An antibody Fv against a putative methyltransferase from Lactobacillales

The binder covers the edge of a beta sheet and its flanking loops on a putative S-adenosylmethionine-dependent methyltransferase from Lactobacillales, possibly a single domain of the protein. The surface runs from a charged loop near the N terminus, across polar and aliphatic strand residues, to a patch of aromatic rings. All structures and outcomes here are computed, with the predicted complexes judged at their interface, and none is measured.

Target: MANLDLQFADKRKYDHVLDIGVGNGATTKYISTHFFCNSIIGIDISEKAIEQAKTKNLENNIRFEKRDIKETQYPSESFELICAFQNHFHWEDLHQSFLEIKRIMSKDGILL

Starting Fv: VH: QVQLVESGPGRVKPSQTLSLTCTVSGDSISESGRNWNWIRQPAGKELEWIGRINSLGVTLYNPSLKSRVTISVDRSKNEFSLTLNSVTAADTAVYFCGRDLKYNTFAYWGQGTLVTVSS VL: AIQMTQSPSTLSASVGDRVTITCRASQDVDKYVAWYQQKPGKAPKLLIYDADKLQSGVPTRFSGSGSGTEFTLTISSLQPDDFASYYCQQYLSGTTFGRGTKVEIK

The two are predicted to dock like this:
Amino acid sequence: MANLDLQFADKRKYDHVLDIGVGNGATTKYISTHFFCNSIIGIDISEKAIEQAKTKNLENNIRFEKRDIKETQYPSESFELICAFQNHFHWEDLHQSFLEIKRIMSKDGILL
Amino acid sequence: QVQLVESGPGRVKPSQTLSLTCTVSGDSISESGRNWNWIRQPAGKELEWIGRINSLGVTLYNPSLKSRVTISVDRSKNEFSLTLNSVTAADTAVYFCGRDLKYNTFAYWGQGTLVTVSS
Amino acid sequence: AIQMTQSPSTLSASVGDRVTITCRASQDVDKYVAWYQQKPGKAPKLLIYDADKLQSGVPTRFSGSGSGTEFTLTISSLQPDDFASYYCQQYLSGTTFGRGTKVEIK
Repeated sequence: MANLDLQFADKRKYDHVLDIGVGNGATTKYISTHFFCNSIIGIDISEKAIEQAKTKNLENNIRFEKRDIKETQYPSESFELICAFQNHFHWEDLHQSFLEIKRIMSKDGILL
Repeated sequence: QVQLVESGPGRVKPSQTLSLTCTVSGDSISESGRNWNWIRQPAGKELEWIGRINSLGVTLYNPSLKSRVTISVDRSKNEFSLTLNSVTAADTAVYFCGRDLKYNTFAYWGQGTLVTVSS
Repeated sequence: AIQMTQSPSTLSASVGDRVTITCRASQDVDKYVAWYQQKPGKAPKLLIYDADKLQSGVPTRFSGSGSGTEFTLTISSLQPDDFASYYCQQYLSGTTFGRGTKVEIK
């Protein structure tokens, strides 16, 4: 978990937050303790990871969904904060993934 | 320009369900980055936020009301709705719908509708 | 839940007066405070957000200040249109309103 990455965010509050590559949900929970988030959605392509994250995290403002970051199907400009702390991020789809991240990030949004 | 108009019955009997609809014009309920809210105000008292829903269908409710509240959207009609179950006299209030600008700051409000809970 | 303690509850003033209304948060809310004006039978109107930012279309005689736990709304020269109730709101964690300040004609 990369505690130093959170230290570079200067805002304490975010309305809608996306956490990419959540694994078992630990990083999503960690984000919720460092910021005041109205909602956090954690996504992963692994159904098993999503089910495990759901069982470990019962907080009212945290949701987990199976989605592919290359094509999330979220509306444009949905998230003020997008986090990608998962160390299993693969480079071969990087361009498409960044285009989708740019599309769904709000105009003043931050990628960590 | 954004307009919000509340509609629904003005009187509800105790233990029944309060249902209200907010009709939105000049904006799309499907637009991202917007939250659609219900706020109420009993006579002579402070405002109380009830809950919200966004274009993703993500809801957030006031914990004090969560067990009785449902907020939903009807995208085809550009409307969102409030359902409050098992009402009592304490639920008598003016009910407003609103769109937040950012961080639950309510820049756009309907004119409000009074709902009286009485036998 | 974060509580907002607003004072005074009622304020009597004359046109031209400088009016100051305060809110105290039960815990640090950074700058996440807004101020609303409400007249009887009407919806609230957003005046100030992020503690000190003036909402579009709001007269410049309105200003806000503060951070952390103490916040102030100031009307530099009260006008007849300003006799109303005023509410603060925190929106750092959930959202909570103060009980309001009624500004009445003296």

Binder residues carry HC or LC, for heavy or light chain, and residues without a prefix are the target's. Numbering is sequential along each chain. Each mutant is compared with the parent, the best design up to that point.

With HC V58->Q/HC L60->T/LC Y32->E, the parent is predicted to remain by far the better binder. In the parent's CDR-H2, HC V58 lies against S39, I41 and R63, and HC L60 against N38, while LC Y32 in CDR-L1 rests on K13. The mutant has no reliable pose. All three mutations trade nonpolar surface for polar groups, which may be the cost, but their shares cannot be separated.

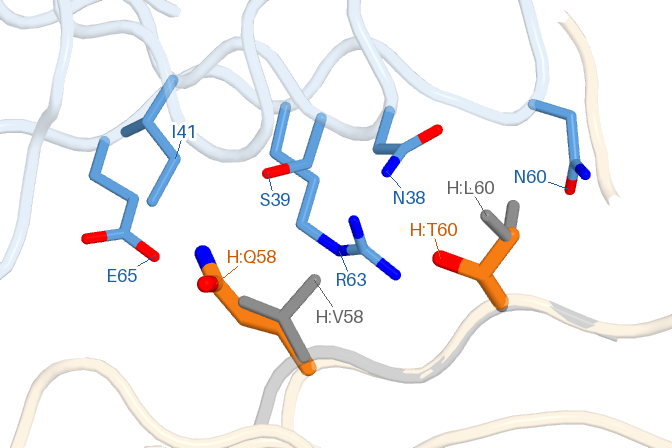
HC V58->Q/HC L60->T laid onto the parent's pose near N38, S39, I41 and R63, with old side chains gray, new ones orange and target residues blue. In every panel, a dashed line is a polar contact in that particular model; the text counts only contacts that most of the models share.

The predicted effect of HC V58->Y/HC Y103->F/LC D30->E is a large reduction in binding. The model cannot place this mutant with confidence. Tyrosine may be too bulky for the valine's seat on the sheet. Phenylalanine lacks the hydroxyl of HC Y103, a CDR-H3 residue that hydrogen-bonds to K11 and lies against K13 and E80, and glutamate lengthens the acid that pairs with R12.

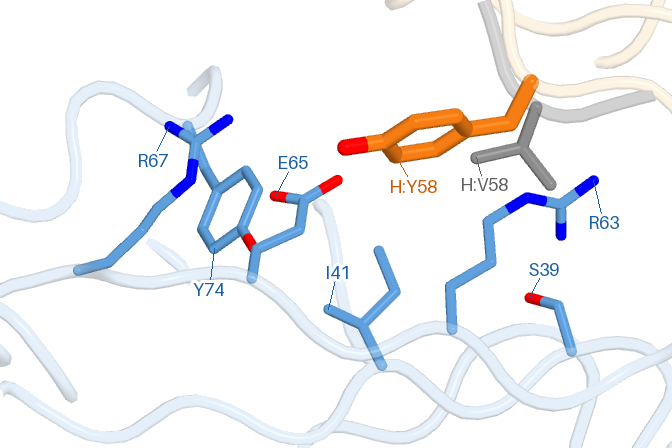
HC V58->Y laid onto the parent's pose, with S39, I41, R63 and E65.

For HC D100->S, the predicted verdict is an impaired binder. This CDR-H3 aspartate sits close to D15, so removing it ought to relieve repulsion, yet the pose becomes uncertain. The contacts do not explain this. Perhaps the aspartate helps hold its own loop in shape.

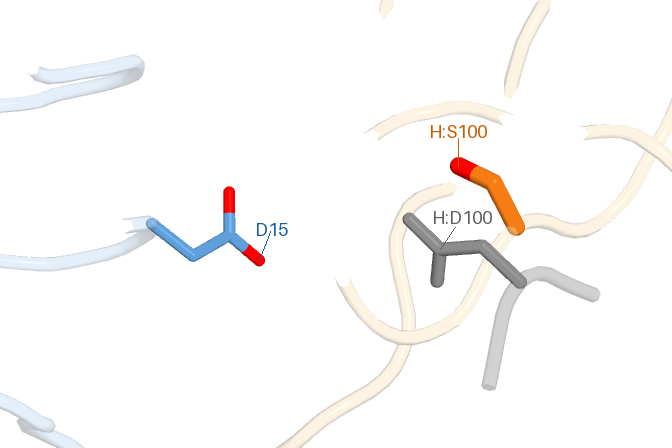
HC D100->S beside D15.

Given LC Y32->H/LC S93->R, the parent is expected to bind much better than the mutant. No dependable pose emerges. Histidine offers K13 a smaller ring than tyrosine does, and arginine puts a long, charged side chain where LC S93, in CDR-L3, fits against F36. Either could be responsible.

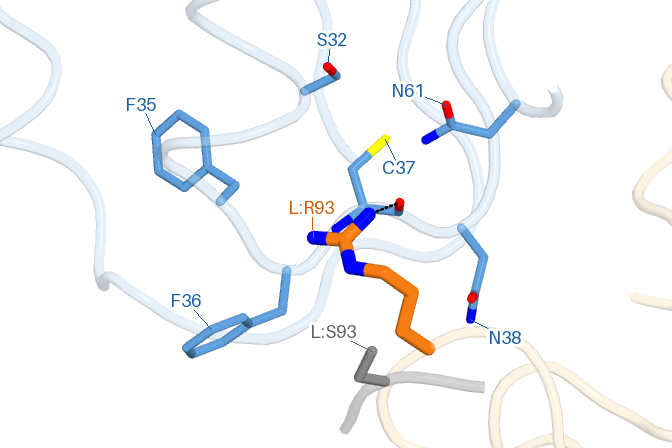
LC S93->R with F36, N38 and their neighbors.

The computed effect of HC N35->Y/HC Y103->V/LC Y32->N is weaker binding. HC N35, in CDR-H1, hydrogen-bonds to D15 and H16 in the parent, and both of the replaced tyrosines lie against K13. Stripping those rings from the lysine is a plausible cause, though the mutant's placement is too uncertain to tell.

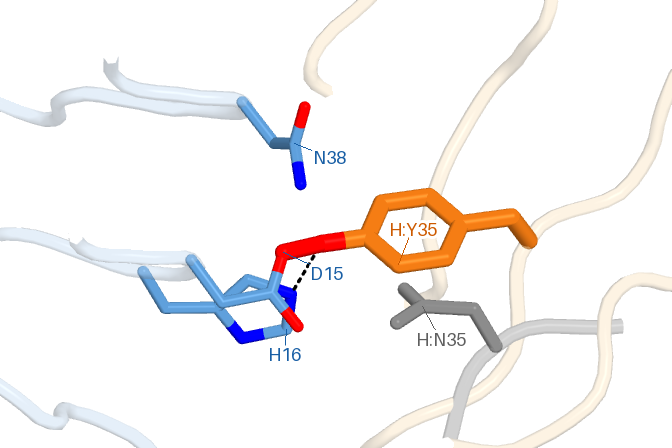
HC N35->Y with D15, H16 and N38.

The HC G33->K/LC S93->N mutant is predicted to be an improved binder, and it becomes the parent. The CDR-H1 glycine makes no lasting contact, whereas the lysine reaches E77 and forms a salt bridge. LC N93 sits against F36 as the serine did. The new charge pair is the visible difference, but neither mutation is tested alone.

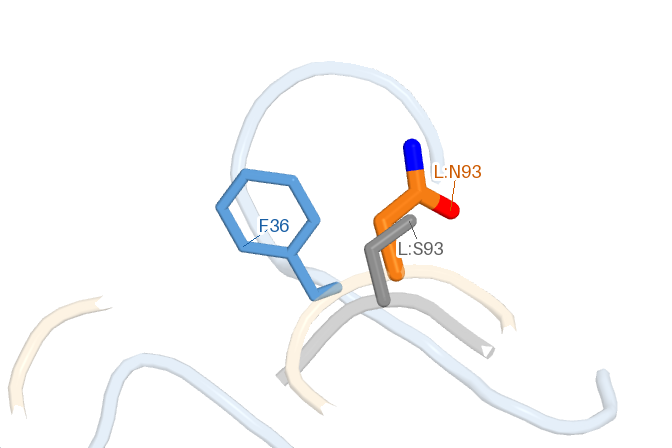
LC S93->N beside F36.

With HC L60->V/HC Y103->K, the parent stays the better binder in the prediction. HC V60 meets N61 instead of N38. HC Y103, which in this parent hydrogen-bonds to K11 and covers K13, Y14 and D15, gives way to a lysine that only grazes K13. A positive charge probably suits this basic loop poorly. Farther off, HC S32 leaves P75 and the bridge from HC K33 to E77 is lost.

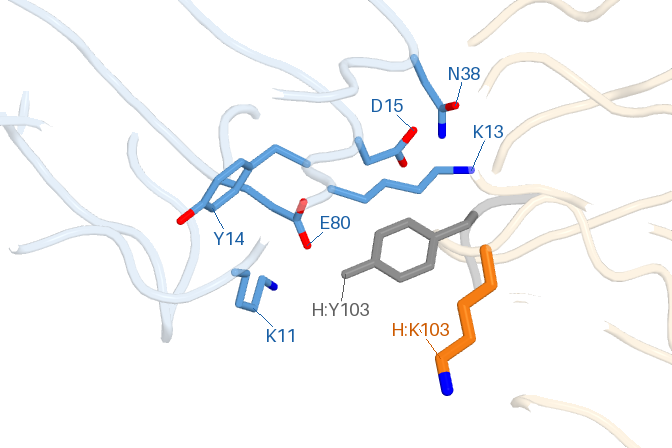
HC Y103->K with K11, K13, Y14 and D15.

The modelled effect of HC L56->Q/LC L92->Y is a sharp drop in binding. HC L56, in CDR-H2, nestles against Y74, P75 and F79 while its backbone bonds to R63. LC L92, in CDR-L3, touches K13 and F36 and makes a backbone hydrogen bond to K13. The mutant finds no convincing pose. Glutamine may be a poor partner for the aromatic patch, and tyrosine may crowd the other site.

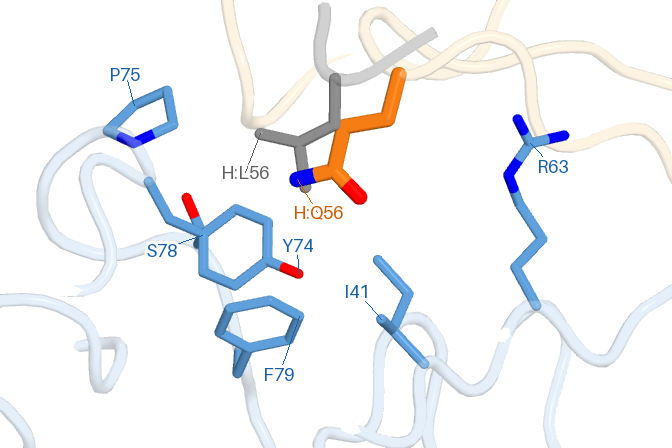
HC L56->Q with I41, R63, Y74, P75 and F79.

For HC N35->F/HC L60->N/HC N104->G, the predicted verdict is a roughly equivalent binder, so the parent is kept. HC F35 replaces the hydrogen bonds to D15 and H16 with ring contacts to H16 and N38, and HC N60 bonds to the N38 backbone. Glycine gives up the bond from HC N104, in CDR-H3, to N38. Nearby, HC R52 of CDR-H2 swaps its salt bridge with D15 for a hydrogen bond to N38 and comes near the like-charged K13. Gains and losses seem to cancel.

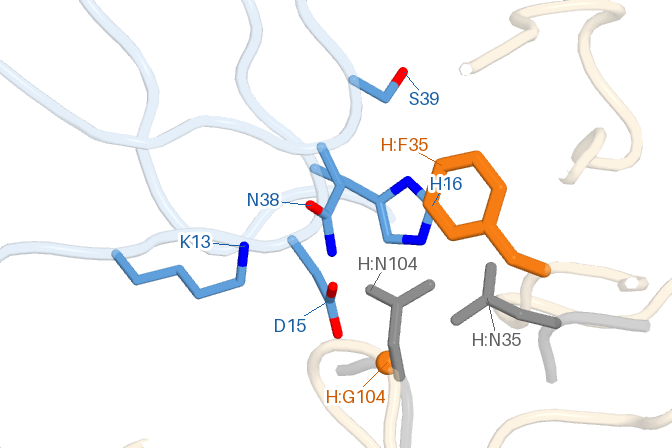
HC N35->F/HC N104->G with K13, D15, H16 and N38.

With HC R52->N/HC L56->R, the parent is expected to be about matched, and again it stays. HC N52 bonds to N38, and the bridge to D15 is gone. HC R56 keeps the backbone bond to R63, lays its stem along I41 and Y74, and pairs with E65. However, it leaves P75 and F79 and approaches the positive R67, which may offset the new bridge.

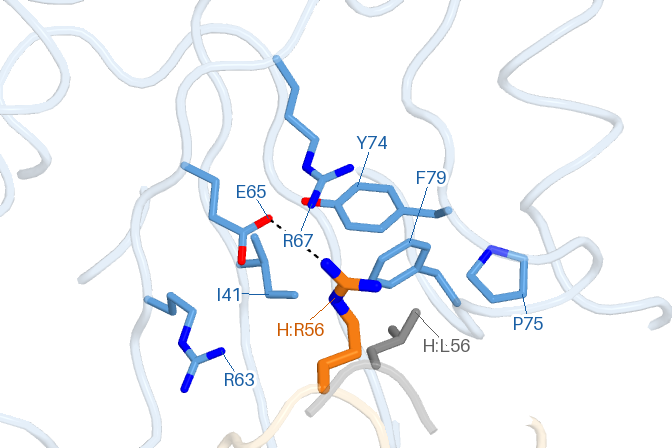
HC L56->R with I41, E65, R67, Y74 and F79.

The predicted effect of HC L56->F/HC L60->N is an improvement, and both mutations are carried forward. Phenylalanine retains the leucine's contacts with Y74, P75, F79 and R63 and extends to I41, as a broader nonpolar side chain might in this patch. HC N60 again exchanges simple contact with N38 for a hydrogen bond to its backbone. HC N54 also gains a bond to S39 and HC V58 reaches N61, although HC S32 loses its bond to the S76 backbone. Both mutations could contribute.

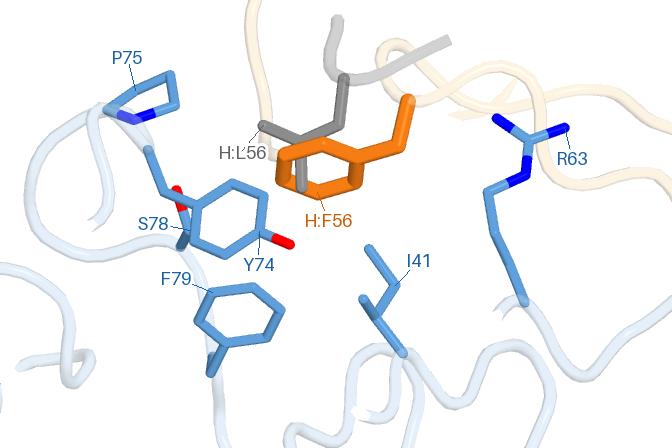
HC L56->F with I41, R63, Y74, P75 and F79.

The HC S32->P/HC N35->F/LC V33->L mutant is computed to be a better binder and takes over as parent. In CDR-H1, HC S32 touches P75 and hydrogen-bonds to S78. The proline rests against both, gains a backbone bond to H16 and may stiffen the loop. HC F35 covers H16 and N38, with HC R52 once more turning from D15 to bond with N38, while HC F56 slips off P75. LC position 33 has no steady target contact before or after. Close packing seems able to stand in for the lost polar bonds, though no single mutation can claim the gain.

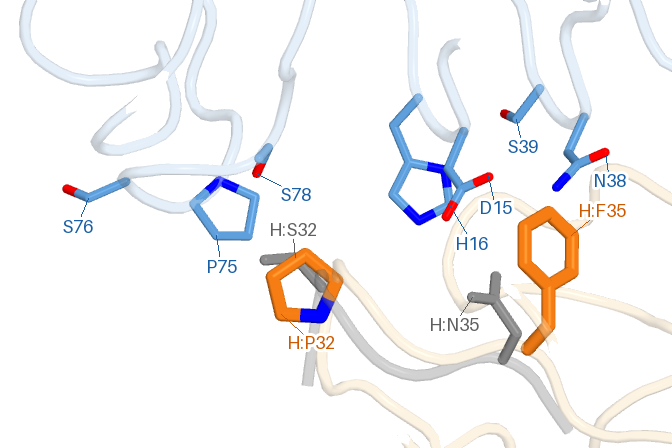
HC S32->P/HC N35->F with D15, H16, N38, P75 and S78.

Given LC Y32->V/LC L92->A, the parent is predicted to be much the stronger binder. LC V32 still reaches K13 and adds F36, but LC A92 keeps only F36, whereas this parent's leucine also touches R12. Hydrogen bonds disappear from HC N60 to N38, from HC N104 to K13 and from the LC D28 backbone to R12. Shrinking both side chains appears to loosen the fit well beyond the mutated sites.

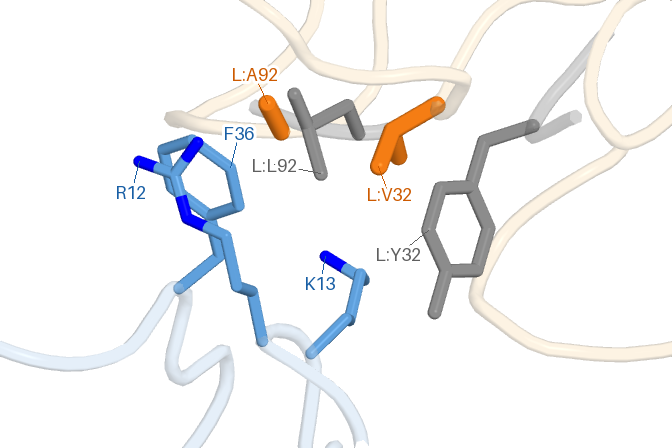
LC Y32->V/LC L92->A with R12, K13 and F36.

The expected effect of HC Y103->T/LC Y32->Q is a large loss of binding. The mutant's pose is unresolved. By now HC Y103 only brushes D15, while LC Y32 still lies against K13. That makes the light-chain ring the more obvious suspect, but the heavy-chain tyrosine could matter for the shape of its loop.

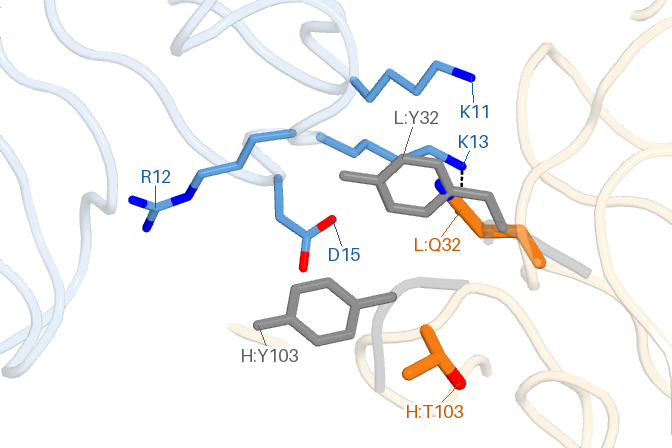
HC Y103->T/LC Y32->Q with K11, R12, K13 and D15.

For HC Y103->R/LC L92->W, the predicted verdict is a severely impaired binder. The arginine, like the tyrosine, scarcely meets D15. Tryptophan keeps F36 but contacts K11 instead of R12, and LC D28 loses both its salt bridge and its backbone bond to R12. The bulky ring may disturb that arginine, and added positive charge near the basic loop is unlikely to help.

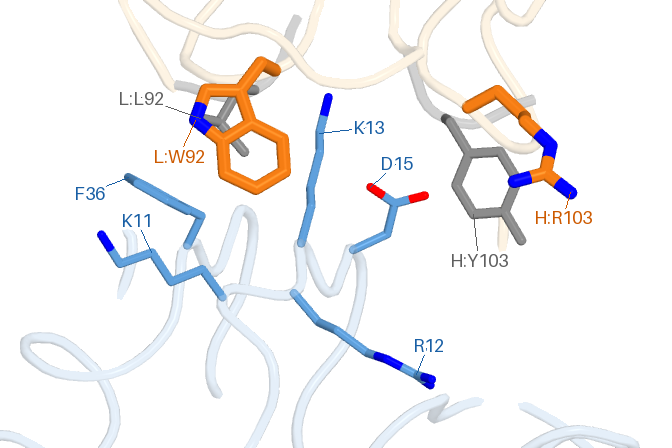
HC Y103->R/LC L92->W with K11, R12, K13, D15 and F36.

With HC E31->A, the parent is predicted to be outperformed, and the mutation is kept. Neither side chain at this CDR-H1 position holds a contact with the target, so the effect is presumably indirect. HC F35 extends to D15 and LC D30 regains its bridge to R12. Meanwhile HC D100 moves near D15, and backbone bonds from HC P32 to H16 and LC Y91 to K13 are lost. These shifts do not clearly account for the gain.

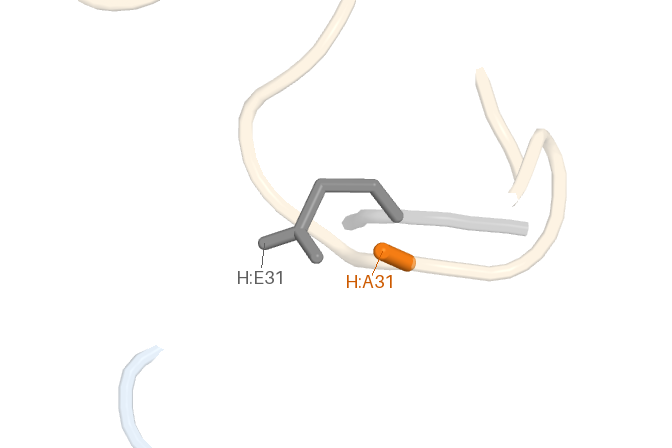
HC E31->A, with no target residue close enough to be drawn.

This mutant is the best design overall, with a confidently modelled interface and far better predicted binding than the start. It carries HC E31->A/HC S32->P/HC G33->K/HC N35->F/HC L56->F/HC L60->N/LC V33->L/LC S93->N.

Final Fv: VH: QVQLVESGPGRVKPSQTLSLTCTVSGDSISAPKRFWNWIRQPAGKELEWIGRINSFGVTNYNPSLKSRVTISVDRSKNEFSLTLNSVTAADTAVYFCGRDLKYNTFAYWGQGTLVTVSS VL: AIQMTQSPSTLSASVGDRVTITCRASQDVDKYLAWYQQKPGKAPKLLIYDADKLQSGVPTRFSGSGSGTEFTLTISSLQPDDFASYYCQQYLNGTTFGRGTKVEIK

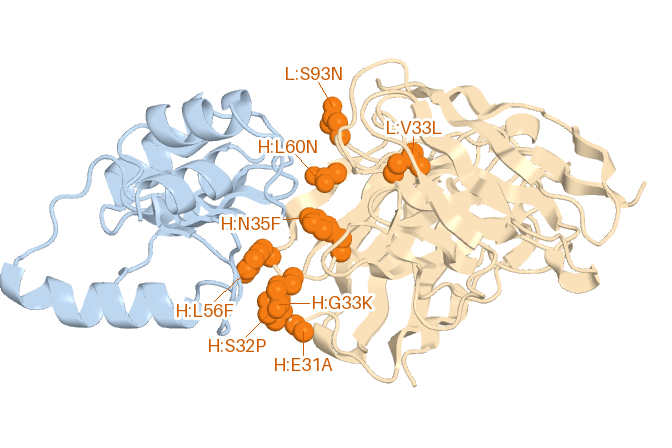
The whole final complex, with the target pale blue, the binder pale orange and side chains that differ from the start as orange spheres.

On the heavy-chain side, the predictions favor close packing bordered by neutral hydrogen bonds. That means a ring at HC 56 against H16, I41, Y74 and F79, another at HC 35 over D15, H16 and N38, proline at HC 32 against P75 and S78, and a compact valine at HC 58 on the sheet. HC R52, HC N60 and HC N104 bond to N38, and HC N54 to S39. Alanine is preferred to glutamate at HC 31. HC K33 arrives with a gain, but its bridge to E77 is absent from the final interface.

On the light-chain side, they favor acids at LC 28 and LC 30 for R12, tyrosine at LC 32 against K13, leucine at LC 92 spanning R12, K13 and F36, and a small polar residue at LC 93 beside F36.

They argue against replacing LC Y32, LC L92, HC V58 or HC Y103. Every mutant that does so is predicted to bind worse, although each carries other mutations too. Extra positive charge near the K11 to K13 loop also looks unfavorable, and HC D100 is best left in place despite its closeness to D15.